Mutating a minibinder against a TfoX N-terminal domain-containing protein

The target is a TfoX N-terminal domain-containing protein from Asticcacaulis.

Target sequence: MAYSDVTAMKVRDALGAVDISEKQMMGGLVFLINGNMTVSIKTLKTGVEQFMFRPGKDREDEALTIPGTRPMIHGGRRMTGFLFIDADDCDDVAFTQLLTMSRGFALLLPPK

Starting binder: MKELEKILSPKDLKDLRRLLREFRQAKKEERETKKLLAAAAAAAGADSGDEELRREAERLSSRHISAVQSRISLKALIIFFREFDEAVEKLLQ

Co-folded model of the target and the binder:
């Protein structure tokens, strides 16, 4: 068990009536709009729950002003357009802001 | 993959292999559509009145954008779920 059912329900409710699909992978859960990744959740082995949001390149810097957000770093370089945040740091205001940006970005992409 | 087989459960390893296959497929589609789009854009430019050439270029542009975004998002998912391992880094190259 590597994601919270409560958190998954919160994400489902917030994404609303768009064409949403979900994929379980590596113990976590990925949410997609028209086949495009929007937000993912997991619980670390330490018990820490995390979101990965996809605000996209153009809104990444805006999203990173939200306290607790961290850029995705790989090989010493930032993976633009993505960030993560611990669920304990992500209050309702931050969650709504990050989800709105990520939903908006996914809707700009061609459907898969 | 040998180091990851020691660390990951069989289910997680299966998921990682699937994500890596999808990542490689997205990279291939990106390369293929890049070539096709370049040719289609040149053809549409040479015969600017041909509506079908313009529509074909638009379809290829959408496919290319989708392939690029799939490559990027699959890499991010692999990194997010894998928790940063040198072996994973090599597989993403």

Every structure and outcome described here is a computational prediction, not a measurement.

What does L16A/I79V do to the starting binder, our first reference? Binder L16 touches target M26, and I79 lies against target M72, H74 and M79. Predicted binding is essentially unchanged, and the reference stays. Both smaller side chains keep their partners, which may explain the tolerance.

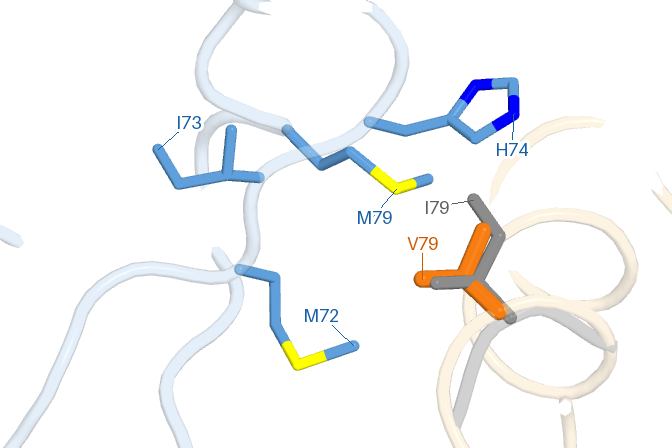
Binder I79V is shown near target M72, H74 and M79, with the old side chain gray, the new one orange and target residues blue. These views use one predicted model apiece and draw its polar contacts as dashes; a bond that most other predictions lack is treated as absent in the text.

How does D15Y/E89Y fare? Binder D15 touches target M25 and hydrogen-bonds to the backbone of target M26, while E89 rests on target H74. The variant scores far below the reference. Y15 touches target M26 without the hydrogen bond, and Y89 contacts target H74 and G75. The lost bond is a plausible cause, though either mutation could contribute.

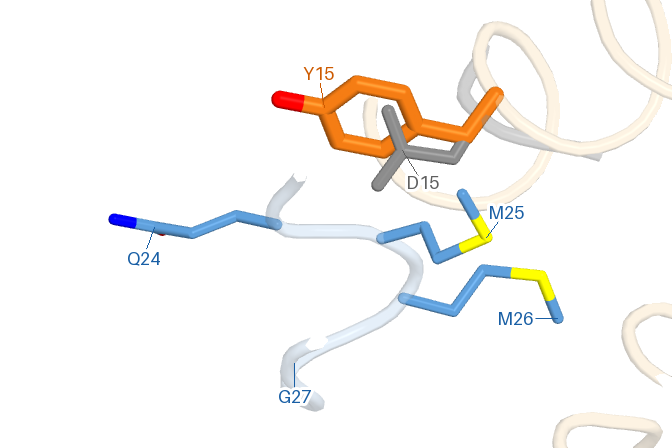
Binder D15Y is shown beside target M25 and M26.

What about D15L/I72V, which replaces the same aspartate and shortens a residue lying on target F82? This pair ranks far worse. V72 still reaches target F82 and L15 touches target M25, but leucine's side chain cannot hydrogen-bond, again suggesting that the aspartate's bond matters.

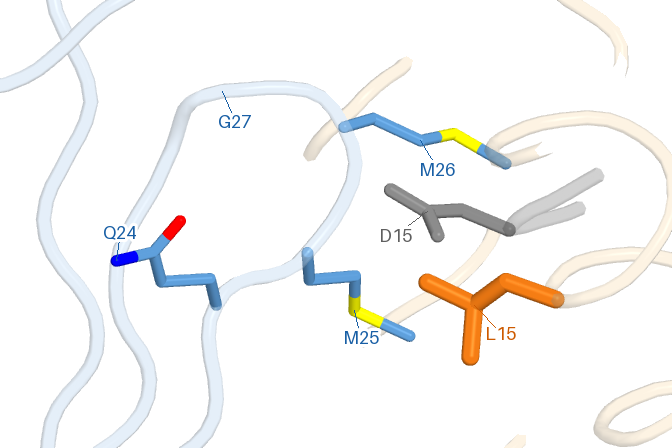
Binder D15L appears with target M25, M26 and G27.

What happens with A76L/L92A? Binder A76, in helix 3, sits against target M52 and F82, while L92 only grazes target H74. Predicted binding is greatly reduced. L76 trades target M52 for M72 and M79, A92 has no stable partner, and binder K75 and L77 lose contacts. Leucine may be too bulky to let the helix settle as before.

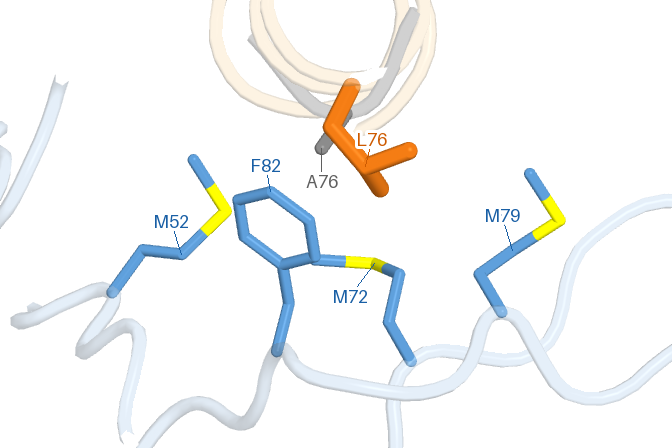
Binder A76L sits among target M52, M72, M79 and F82.

How does F80W/R82V compare? Binder F80 lies across target strand residues S40, I41, K42, Q50, F51 and M52, its backbone hydrogen-bonded to K42. Binder R82 has no lasting contact. The variant scores above the reference and replaces it. W80 keeps the old contacts, reaches target M72 and hydrogen-bonds to target Q50, while V82 only brushes target M26. The larger ring probably covers the strands better, though neither mutation is tested alone.

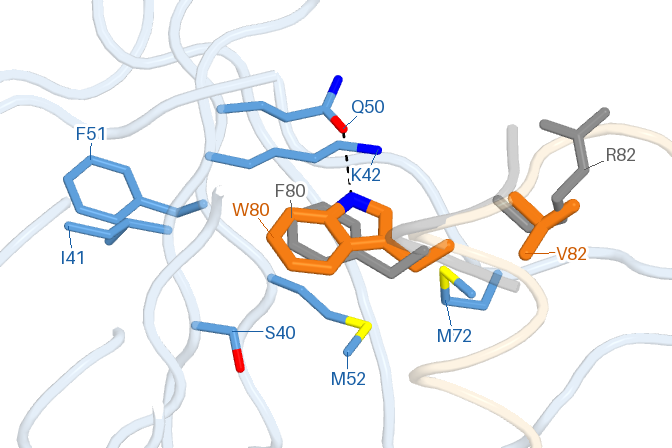
Binder F80W/R82V is shown with target K42, Q50, M52 and M72.

What does S73A/I79F change? Binder S73 lightly touches target M37, R54, F82 and K112, and I79 contacts target H74 and M79. Predicted binding is improved, so both mutations join the reference. F79 keeps the same partners and A73 remains a light contact. Nearby, binder Q69 gains a backbone hydrogen bond to target R54 and L77 regains target M37, although W80 loses its bond to target Q50. A subtle reseating of helix 3 may be responsible.

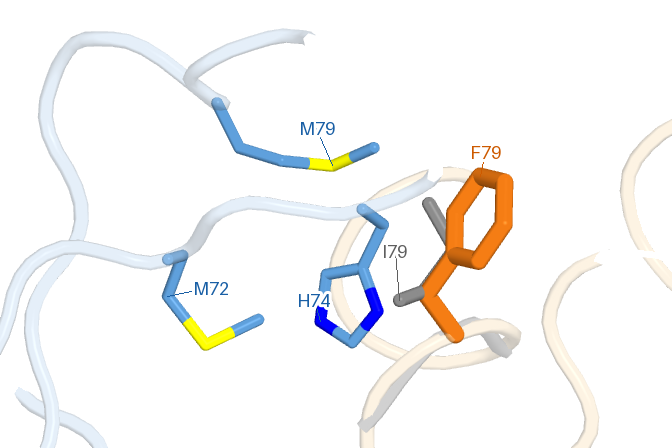
Binder I79F appears beside target M72, H74 and M79.

Where does A73E/F81A rank? Binder A73 skims target M37, R54 and F82, while F81 nestles among target M25, M26, G28, V30 and K42. It ranks worse than the reference. E73 forms salt bridges with target R54 and K112, but A81 retains only target M26. Losing the ring's packing probably outweighs any benefit from the paired charges.

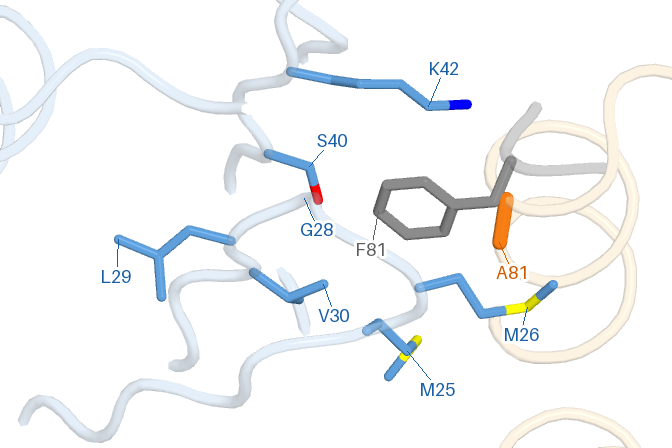
Binder F81A is shown with target M25, M26, V30 and K42.

And S62Y/F81A, which removes the same ring while enlarging a serine that touches target P110? The variant scores below the reference. Y62 stays on target P110, and A81 again reaches only target M26. The shared F81A is the likeliest cause of both declines.

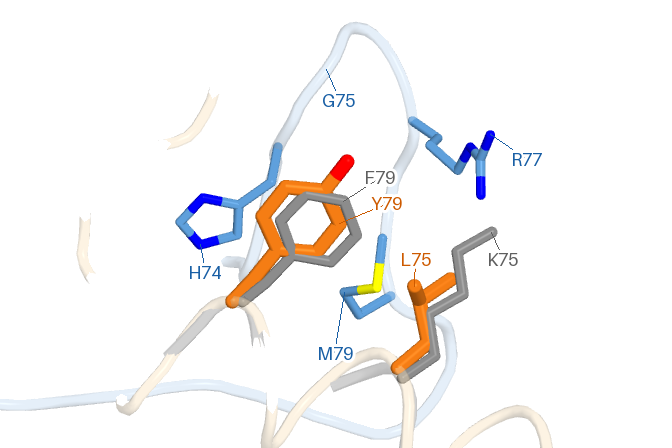
Binder K75L/F79Y, a separate variant, is shown with target H74, G75, R77 and M79.

What does K75L/F79Y do to the same reference? Binder K75 touches target M79, and F79 touches target H74 and M79. Predicted binding is about the same, and neither mutation is kept. Both new side chains retain those partners, so the lysine's charge appears dispensable and the added hydroxyl tolerated.

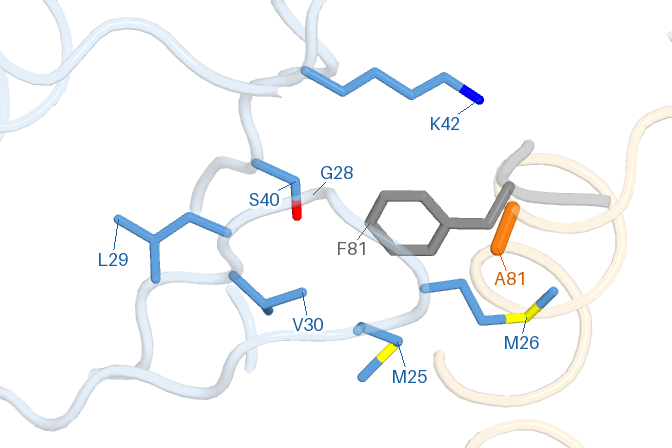
Binder F81A, from the S62Y/F81A variant, appears with target M25, M26, G28 and V30.

What follows from I65F/F81Q? Binder I65 rests on target P110, and F81 occupies the patch around target M25, M26 and V30. The variant ranks far worse. F65 adds target L109, while Q81 hydrogen-bonds to the backbone of target M25 but loses target G28, V30 and K42. A polar amide seems a poor substitute for a ring on this largely nonpolar surface.

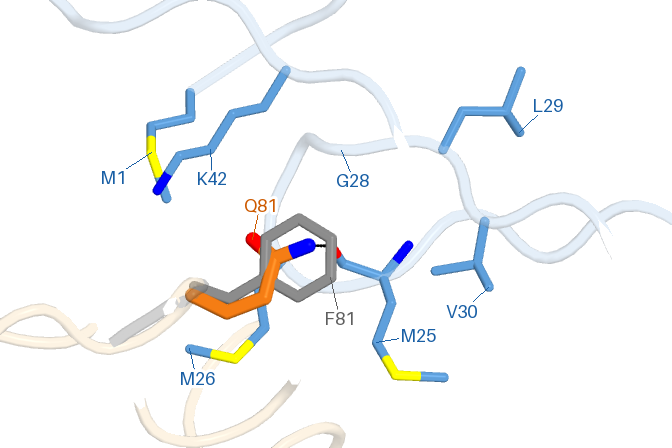
Binder F81Q is shown near target M25, M26, V30 and K42.

How does Q69S/A73V do? Binder Q69 hydrogen-bonds to target R54 and touches target L109, while A73 grazes target M37, R54 and F82. It scores about level with the reference, which stays. S69 keeps a bond to target R54 but loses L109, and V73 packs more firmly against the alanine's neighbors. Gain and loss may cancel.

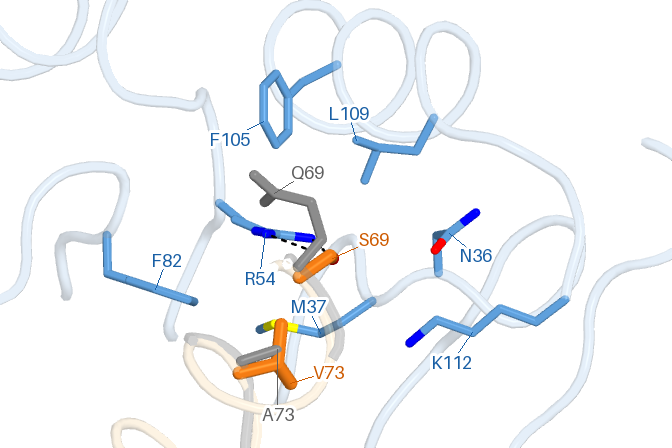
Binder Q69S/A73V appears with target M37, R54, F82 and L109.

What is the effect of D15Y/A76I? Binder D15 bonds to the backbone of target M26, and A76 lies against target F82. Predicted binding is sharply reduced. Y15 spreads over target Q24, M25 and M26 without that bond, and I76 adds target M52 and M79. The extra packing apparently cannot offset the missing bond, crowding at binder position 76, or both.

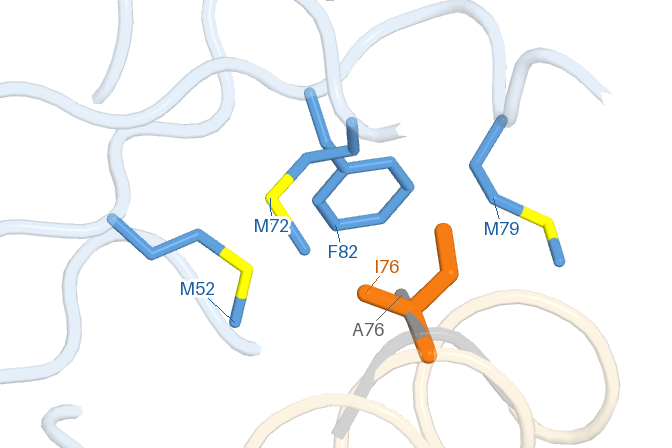
Binder A76I sits among target M52, M72, M79 and F82.

What comes of E83L/E89L? Binder E83 forms a salt bridge with target K42, and E89 brushes target H74 and G75. The pair ranks worse. L83 touches target H74 instead, L89 has no stable partner, and binder D85 loses its hydrogen bond to target H74. These lost polar interactions probably account for the decline.

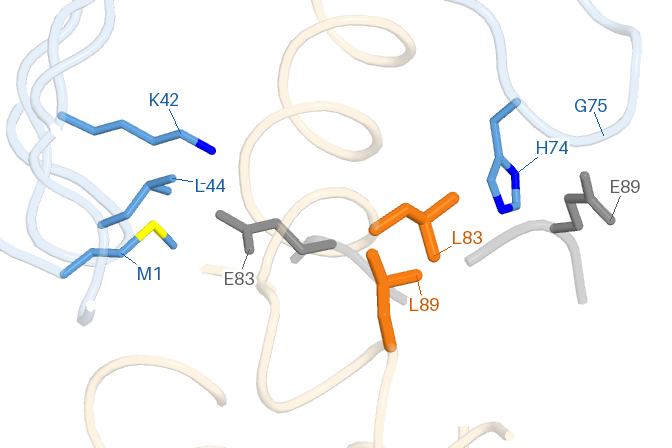
Binder E83L/E89L is shown with target K42, L44, H74 and G75.

How does Q69R/F79L compare? Binder Q69 bonds to target R54 and touches target L109, and F79 contacts target H74 and M79. This variant scores below the reference. L79 keeps its partners, but R69 retains only target L109. An arginine beside target R54 may be repelled, though losing the binder's ring at 79 could also matter.

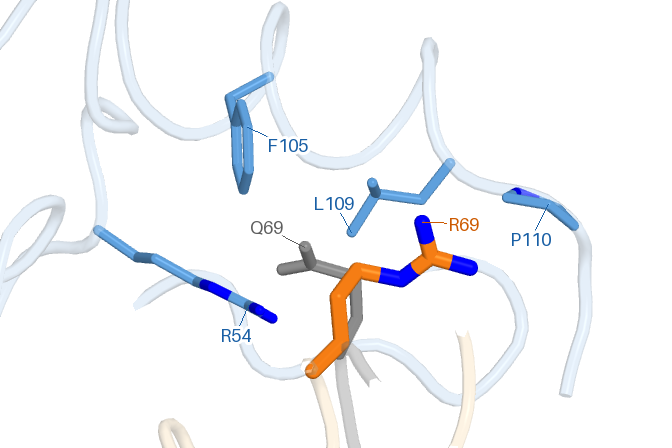
Binder Q69R appears near target R54, F105, L109 and P110.

What about D15E/V82E? Both original binder residues touch target M26, with D15 also bonding to its backbone. The result ranks far worse. E15 keeps the hydrogen bond, so its contacts do not explain the drop. E82 hardly reaches target M26, and binder E83 and D85 lose their salt bridge and hydrogen bond, respectively. Another negative charge may unsettle this acidic stretch.

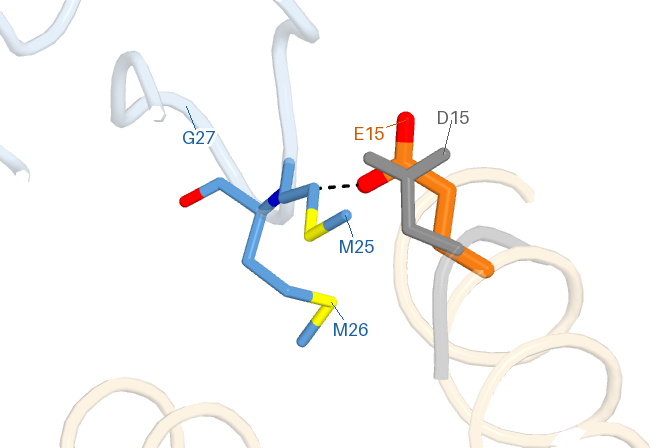
Binder D15E is shown beside target M25, M26 and G27.

What does W80K/E89Y do? Binder W80 spans the target strands and reaches target M72, while E89 skims target H74 and G75. Predicted binding is greatly reduced. K80 contacts only target M52 and F84, losing the backbone bond to K42, and Y89 finds no lasting partner. A flexible, charged chain probably cannot replace the broad ring.

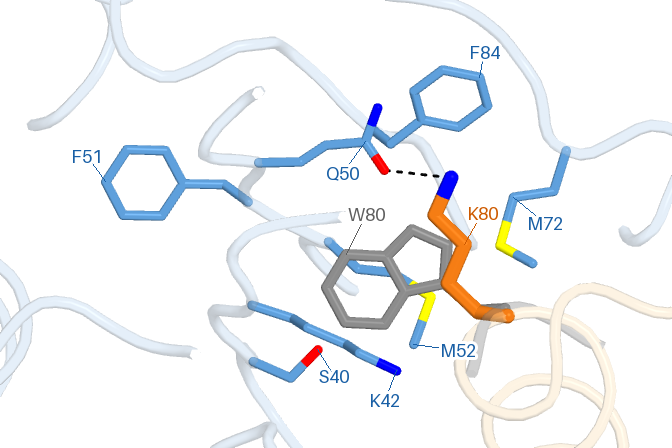
Binder W80K appears with target K42, Q50, M52 and F84.

How does A76G/W80Y fare? Binder A76 touches target F82, and W80 covers the neighboring strands. It scores far below the reference. G76 makes only faint contacts, and Y80 bonds to the backbone of target Q50 but loses target I41, F51 and M72. Reduced packing and glycine's tendency to destabilize helices may both contribute.

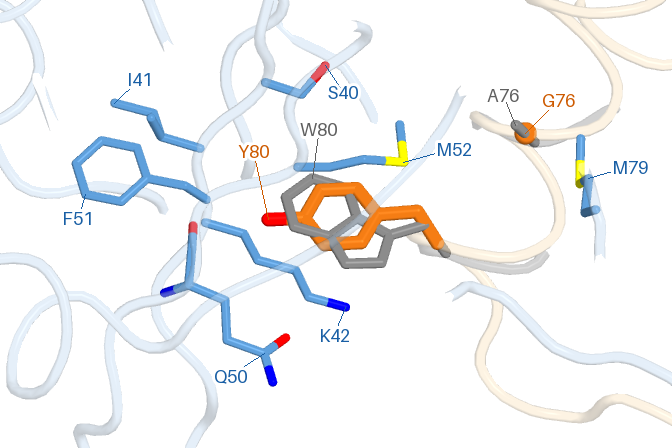
Binder A76G/W80Y is shown with target S40, K42, Q50 and M52.

The best design overall carries S73A/I79F/F80W/R82V. It ranks far better than the starting binder, and its interface is predicted with confidence.

Final binder: MKELEKILSPKDLKDLRRLLREFRQAKKEERETKKLLAAAAAAAGADSGDEELRREAERLSSRHISAVQSRIALKALIFWFVEFDEAVEKLLQ

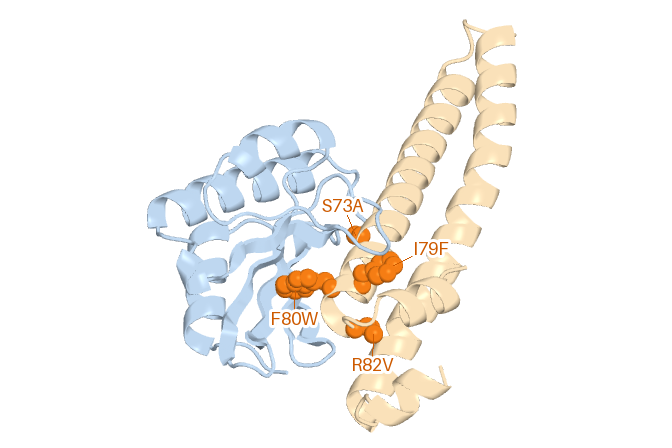
The final complex is shown with the target pale blue, the binder pale orange and the side chains of S73A/I79F/F80W/R82V as orange spheres.

The predictions favor a binder whose helix 3 lays aromatic side chains on the target: W80 across the strands bearing target K42 and M52, and F81 among target M25, M26 and V30. Binder position 76 appears to need alanine, since variants with larger residues or glycine rank far worse. Binder position 79, against target H74 and M79, is more tolerant, with phenylalanine in the best design and a tyrosine variant comparable. Binder position 73 seems suited to alanine or valine.

Around this core, the predictions favor specific polar partners: binder D15 with the backbone of target M26, a neutral hydrogen-bonding residue at binder 69 with target R54, binder E83 with target K42, and binder D85 with target H74. They disfavor replacing binder D15, removing the rings at 80 or 81, and placing arginine at 69 or glutamate at 82. Because every variant pairs mutations, each preference for a single position remains an inference.